User: What is the target, and where does the binder sit?

Advisor: It is a glutathione transferase. The binder, a nanobody, is modelled against a surface of helices and loops that mixes hydrophobic and charged side chains. All structures and binding outcomes here are computational estimates, and none has been measured.

User: The target sequence is MLTVHHLNNSRSQRVLWLLEELGVPYEIARYQRQPDMRAPKELRAIHPLGKSPVITDNGNTIAESGAIIEYLIATYGNGRLIPPPNTPERLRFTYWLHYAEGSAMQPLLLKLLFTLMPKRAPALLRPLVRKVSNQALTALVNPQLKQHMDYWEGELAKSEWFAGNEFTAADIQMSFPLEAAQARGGLEQGHPRAMAFLERIHARPAYARALEKGGPYQVGR

The starting nanobody is EVQLVESGGGLVQAGGSLRLSCAASGSDLSFSDTRWYRQAPGKQRELVASILLGGITVYVDSVKGRFTISRDNAENTLYLQMNSLKPEDTAVYYCWDELALLDGINYWGQGTQVTVSS

Co-folded model of the target and the binder:
Amino acid sequence: MLTVHHLNNSRSQRVLWLLEELGVPYEIARYQRQPDMRAPKELRAIHPLGKSPVITDNGNTIAESGAIIEYLIATYGNGRLIPPPNTPERLRFTYWLHYAEGSAMQPLLLKLLFTLMPKRAPALLRPLVRKVSNQALTALVNPQLKQHMDYWEGELAKSEWFAGNEFTAADIQMSFPLEAAQARGGLEQGHPRAMAFLERIHARPAYARALEKGGPYQVGR
Amino acid sequence: EVQLVESGGGLVQAGGSLRLSCAASGSDLSFSDTRWYRQAPGKQRELVASILLGGITVYVDSVKGRFTISRDNAENTLYLQMNSLKPEDTAVYYCWDELALLDGINYWGQGTQVTVSS
């Protein structure tokens, strides 16, 4: 039985969304943090790192969003949500599948870090920490993030979806970095095609179903 | 250190409205999945509403159309507008924050009491 080990967060929603696009039966094992931090220990019994997303299926435990997507497409996809082999679109699909976590997320994580550093600094040191953090944001992080966002915009000018003219699981994978860039990366400024991409994916019925199934019903603890 | 401080609870008659606030310090709610939960006496804590990293909102069926979750990124504050309140909405309301880009890091508020009289 295919089980999604879900922490009710944006990172694991992509897996639920993929399963709804495929129409695959699955169960959701839900984990919540309690004051005693118990959920991470229970999830570590599934996978030692205790991180999401993680699935179990046919006696296998599979982590990493890219690996999970590849497994589900190969096992249950029947040629859907992936370009045909030996096409330029298939190479682009593979590229975006790896690019999302390997390249897009780096400047976003750095932006989070330097945004939080002054908020966590002792009051006496806060002005100094803010100056250092703002310099890193201005000189290093924001230019790289803008470069990535401009790149997304340019690629979406070439085709409606990241791998080509058909929606694929690469678009599911890219949804998270684009959503993070929308939230605090400045995506709205100068990137109308990337913003339209987010509107299209959020309007998909499978996306809504994944939110309902992954969302608010039964949070045990 | 991260702190989430709820306010705006109180006693209200059925049909009335309340606006709950959750002020965050040490976190940045714009990088977060944020939620309101509630816990009635003798019951388990249940989810009420969520606002995800990308701004998508989700509500439980019992509050759809009556409650609105929102977030003010400039003030680093999460809100819950509660309209058409019913006695069954009586509970302690908690805000919850998880940094969406960092695995497993989340925080709870201390809660604010909402009491809806008949």

Numbering is sequential along each chain, not by an antibody scheme. Do the binder replacements D28S, L52E, L53R and L99T make it bind better?

Advisor: No, predicted binding is far worse, and no reliable pose emerges. In the starting design, D28 in CDR1 forms a salt bridge with target R184, and L53 in CDR2 rests against target F176, E179, A180 and A183. L52 and L99 only graze the surface. Losing the bridge or pushing arginine into a largely nonpolar patch could each be costly.

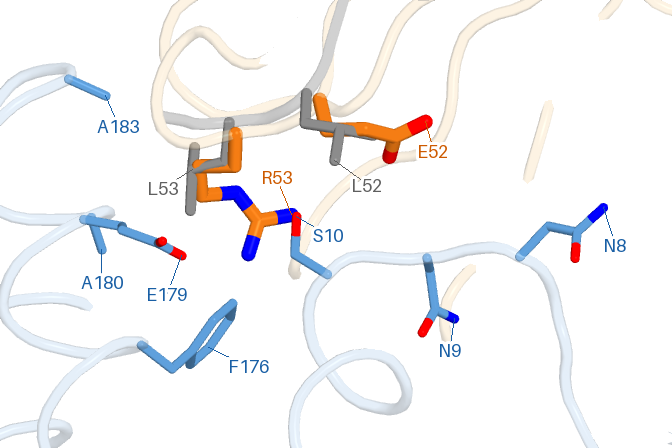
L53R and L52E overlaid on the earlier pose near target N9, F176 and A180, with old side chains gray, new ones orange and target residues blue. Each close-up shows one of several predicted models, with close polar atoms joined by dashes; the text goes by what most predictions agree on, which may be fewer bonds.

User: Is the starting design with L53T and G104A going to bind worse?

Advisor: Yes, far worse in the prediction, with no dependable pose. Threonine is shorter and more polar than leucine, so it may cover the patch around target F176 poorly. G104 in CDR3 hardly meets the target, though alanine could restrict the loop.

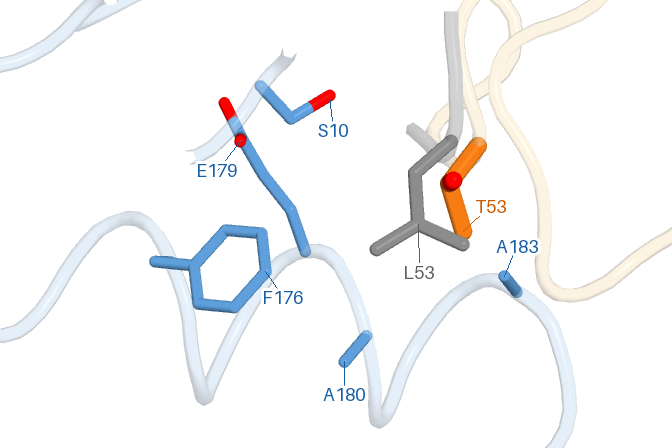
L53T overlaid on the earlier pose, with target F176, E179, A180 and A183.

User: Would E98Q with D103K leave it binding any differently?

Advisor: Yes, it is predicted to bind more weakly, and its placement is uncertain. In CDR3, E98 only brushes target N9, but D103 pairs with target K51. Lysine there plausibly turns attraction into repulsion. The starting sequence remains the working design.

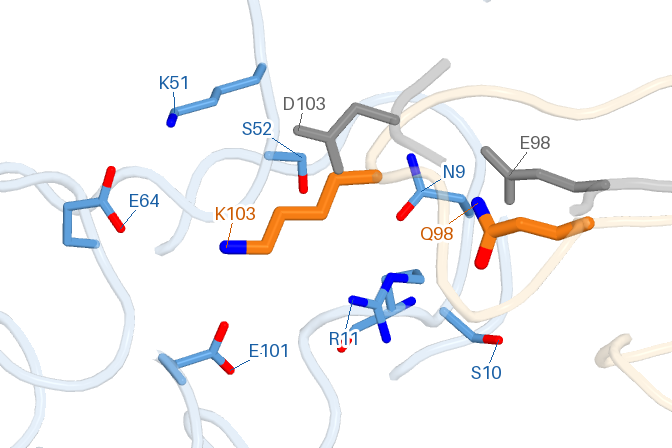
D103K and E98Q, with target N9, R11 and K51.

User: Up, down or flat: binding after G54S and N106D?

Advisor: Up, by prediction. N106 in CDR3 already lies against target R33, and aspartate adds a salt bridge to that contact. In CDR2, serine settles against target E179, which glycine scarcely reaches. Either could contribute, and both enter the working design.

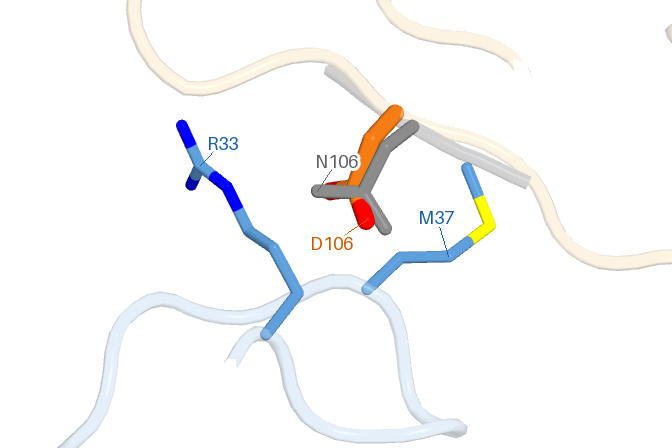
N106D, with target R33 and M37.

User: How does a design adding S30A, L99P, G104S and I105K fare?

Advisor: It is predicted to fare better. In CDR3, S104 gains a backbone hydrogen bond to target R33, and K105 lies against target R33 and P35, where the old residues made only glancing contact. P99 has no lasting contact but may stiffen the loop. A30 in CDR1 touches target R184 without serine's hydrogen bond. All four carry forward, with the credit undivided.

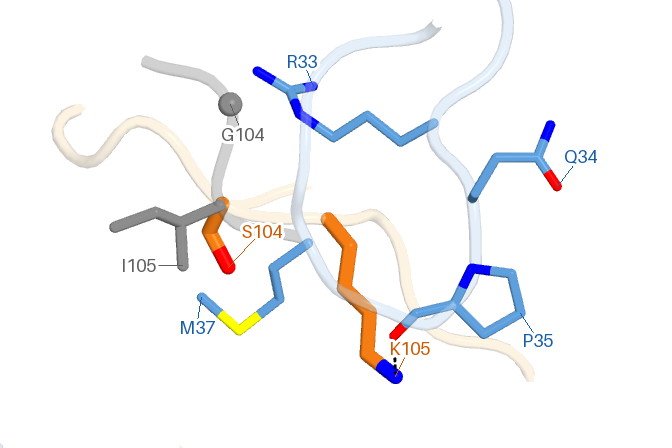
I105K and G104S, with target R33, Q34, P35 and M37.

User: P99F, S104G, K105I and D106G: good idea or bad idea for binding?

Advisor: Bad idea, as predicted binding drops. The pose shifts, and although F99 reaches target L116, positions 104 to 106 are left without steady contacts. Giving up the hold on target R33 and P35 probably outweighs the new hydrophobic contact.

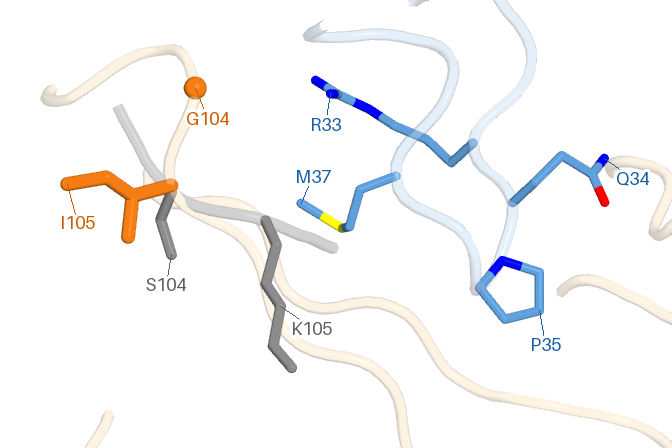
K105I and S104G, with target R33, Q34, P35 and M37.

User: Do L102N and D103W improve on the working design?

Advisor: No, modelled binding is far worse, and no pose can be trusted. L102 in CDR3 nestles against target L109 and L112, while D103 at this stage pairs with target R33. Asparagine is a polar partner for two leucines, and tryptophan cannot form a salt bridge, so both are plausible causes.

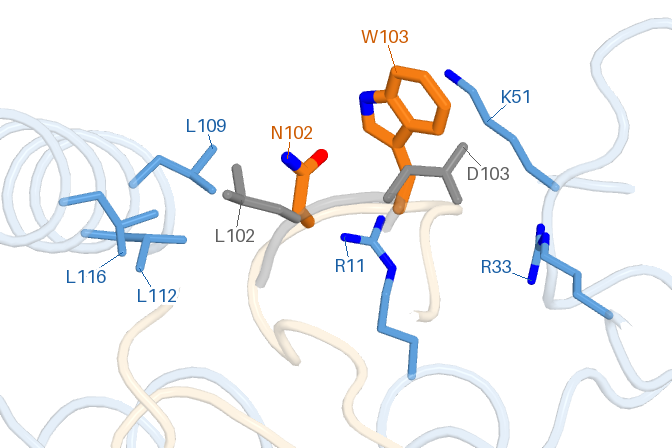
D103W and L102N, with target R33, K51, L109 and L112.

User: Is a design with T34N and R35G going to bind worse?

Advisor: No, it is predicted to bind far better. The local contacts do not explain this: CDR1 position 34 has no steady contact either way, and glycine loses arginine's contact with target P216. Elsewhere, binder F31 gains target A180, framework Y37 meets target R221, and framework R45 bonds backbone to backbone with target G220. Removing a bulky positive side chain may let the target's tail lie closer. Both replacements join the working design.

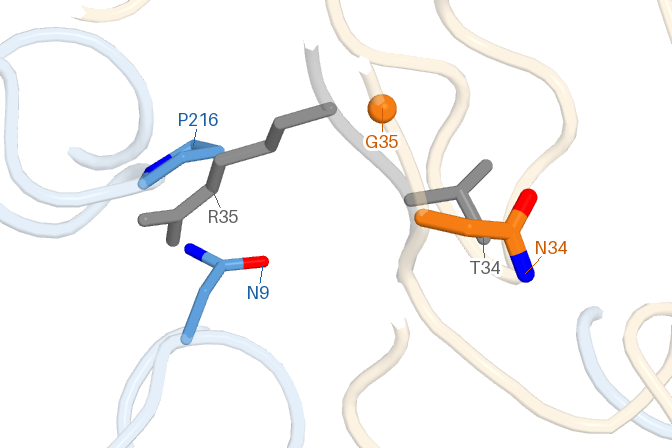
R35G and T34N, with target N9 and P216.

User: Would G26D, F31Y, D33E and L53I change binding?

Advisor: Yes, it is expected to be much weaker. D26 keeps the backbone hydrogen bond to target R120, and E33 gains hydrogen bonds to target N9 and S10. However, Y31 loses phenylalanine's contacts with target K111 and A180, I53 loses target A183, and binder Y37 and R45 release the tail. The added polar bonds apparently cannot offset the poorer fit.

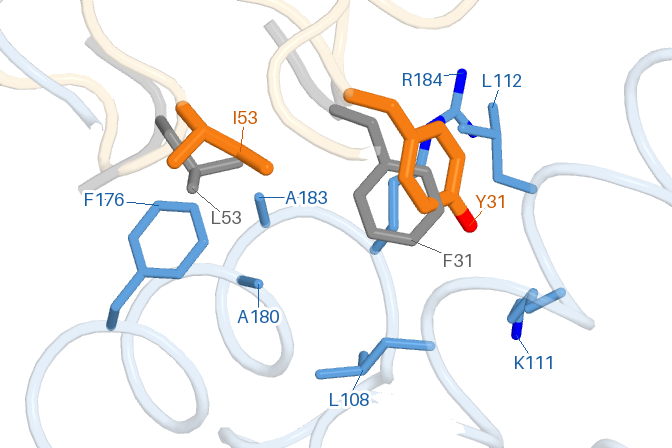
F31Y and L53I, with target K111, L112, F176, A180 and A183.

User: Up, down or flat after F31I and A100Q?

Advisor: Down, in the prediction. Isoleucine keeps target L112 and R184 but misses K111 and A180, perhaps because it lacks the ring's reach. Glutamine in CDR3 adds hydrogen bonds to target S10, which alanine only skims, while binder E98 loses its salt bridge to target R221.

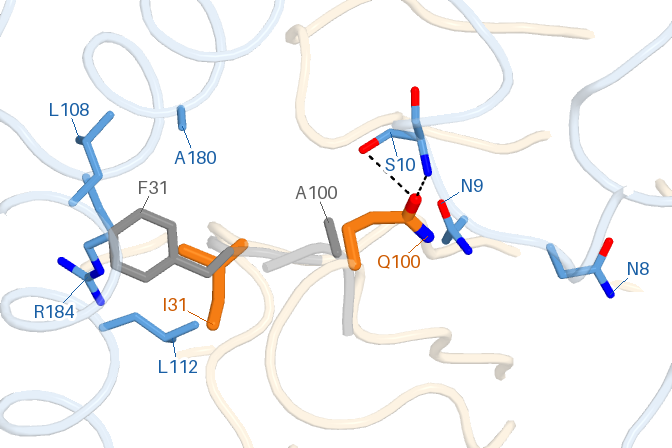
F31I and A100Q, with target S10, L112, A180 and R184.

User: How does a design with F31R and Y107N compare with the working design?

Advisor: Its predicted binding is far worse, with no credible pose. Arginine would put a positive charge where F31 fits between target K111 and R184. That seems the likelier problem, since Y107 in CDR3 only grazes target R120.

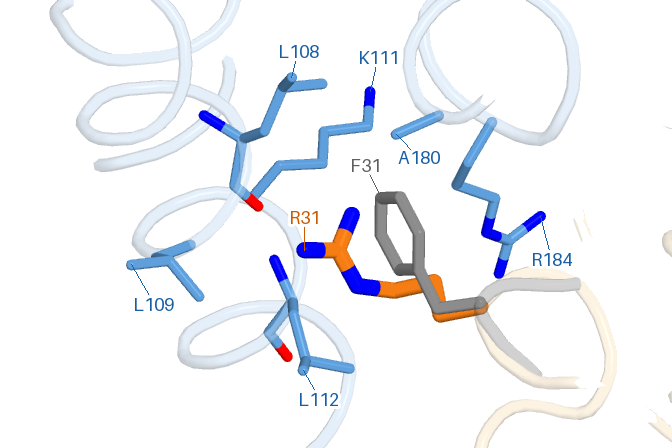
F31R overlaid on the earlier pose, with target K111, L112, A180 and R184.

User: F31I with E98Y: good idea or bad idea?

Advisor: Bad idea, with a large predicted drop. I31 again misses target K111 and A180. Tyrosine hydrogen-bonds to target N8 but gives up glutamate's salt bridges to target R33 and R221. The pose shifts, and binder Y37 and R45 lose the tail. The drop exceeds that of the other F31I design, which suggests the charge at 98 matters, although that design also carries A100Q.

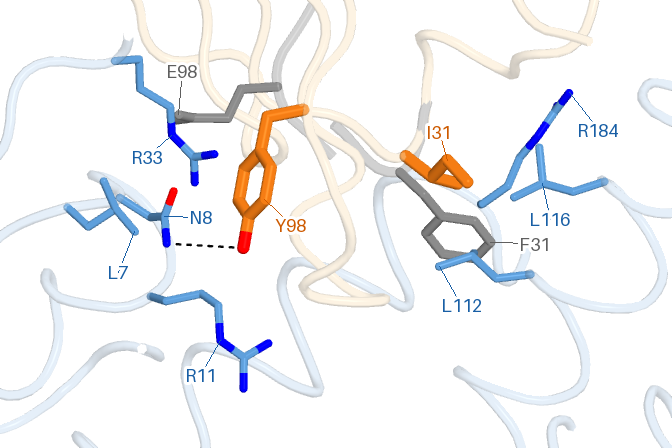
F31I and E98Y, with target N8, R33, L112 and R184.

User: Do S54N and D106G make it bind better?

Advisor: No, computed binding falls sharply. Asparagine hydrogen-bonds to target E179 and Y207, but the backbone bond to target Q182 goes. Glycine removes D106's salt bridges to target R33 and R221, and binder Y37 loses the tail. Both designs containing D106G decline, consistent with a useful acid there, though neither isolates it.

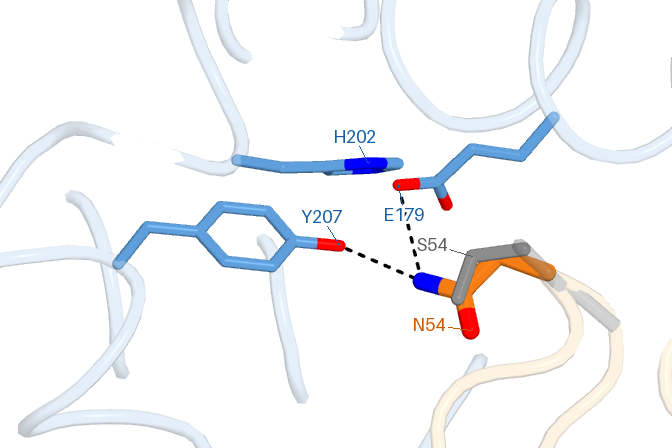
S54N, with target E179, H202 and Y207.

User: Is a design with D28E and I56N going to bind worse?

Advisor: Yes, it is predicted to be worse. The longer glutamate keeps the salt bridge to target R184 and adds one to target K119. In CDR2, asparagine hydrogen-bonds to target Y207 but loses isoleucine's contact with target H202, and binder Y37 and R45 slip off the tail. Those losses may outweigh the extra bridge.

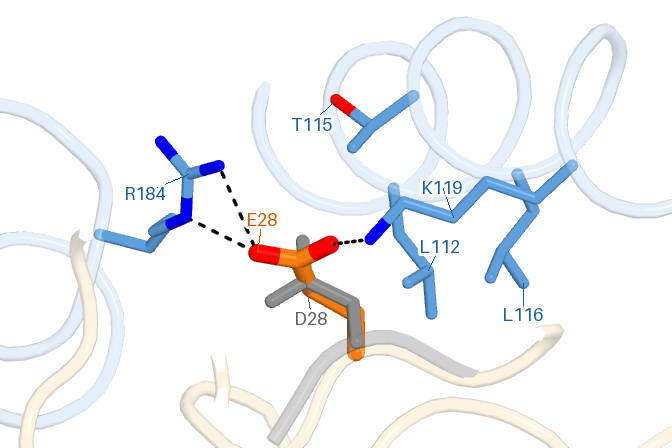
D28E, with target L112, T115, K119 and R184.

User: Would D28Q and D33H make any difference?

Advisor: Yes, binding is modelled as much weaker, with no reliable placement. Glutamine lacks the charge that pairs D28 with target R184, and histidine adds bulk where D33 lightly touches target N9 and S10. Either could be responsible.

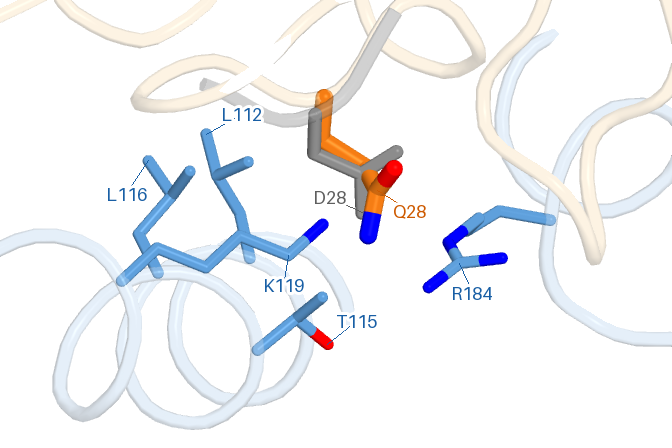
D28Q, with target L112, T115, K119 and R184.

User: Which design comes out best overall?

Advisor: The one carrying S30A, T34N, R35G, G54S, L99P, G104S, I105K and N106D. It has a confidently modelled interface and is predicted to bind far better than the start.

Its sequence is EVQLVESGGGLVQAGGSLRLSCAASGSDLAFSDNGWYRQAPGKQRELVASILLSGITVYVDSVKGRFTISRDNAENTLYLQMNSLKPEDTAVYYCWDEPALLDSKDYWGQGTQVTVSS

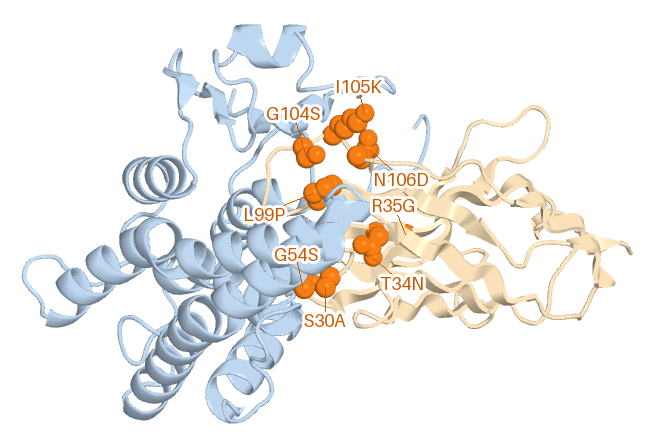
The final complex, with the target pale blue, the binder pale orange and side chains that differ from the start as orange spheres.

User: What does this target want from a binder?

Advisor: The predictions favor well-fitted hydrophobic side chains flanked by acids, although every replacement is seen only in combination. Binder F31 suits target K111, L112, A180 and R184, and L53 suits target F176, A180 and A183. I56 covers target H202, Y207 and L211, while L101 and L102 cover target M105, L108, L109 and L112.

Around these, binder D28 pairs with target R184, D103 with target K51, and E98 and D106 with target R33 and R221. Serine at binder position 54 fits beside target E179 and Q182. Glycine at 35, together with N34, accompanies close contact between the target's tail and framework Y37, R45 and L47.

The predictions argue against removing or reversing those negative charges, reshaping F31 or L53, putting polar residues at 56 or 102, and trading the tail contacts for extra hydrogen bonds near target N9 and S10.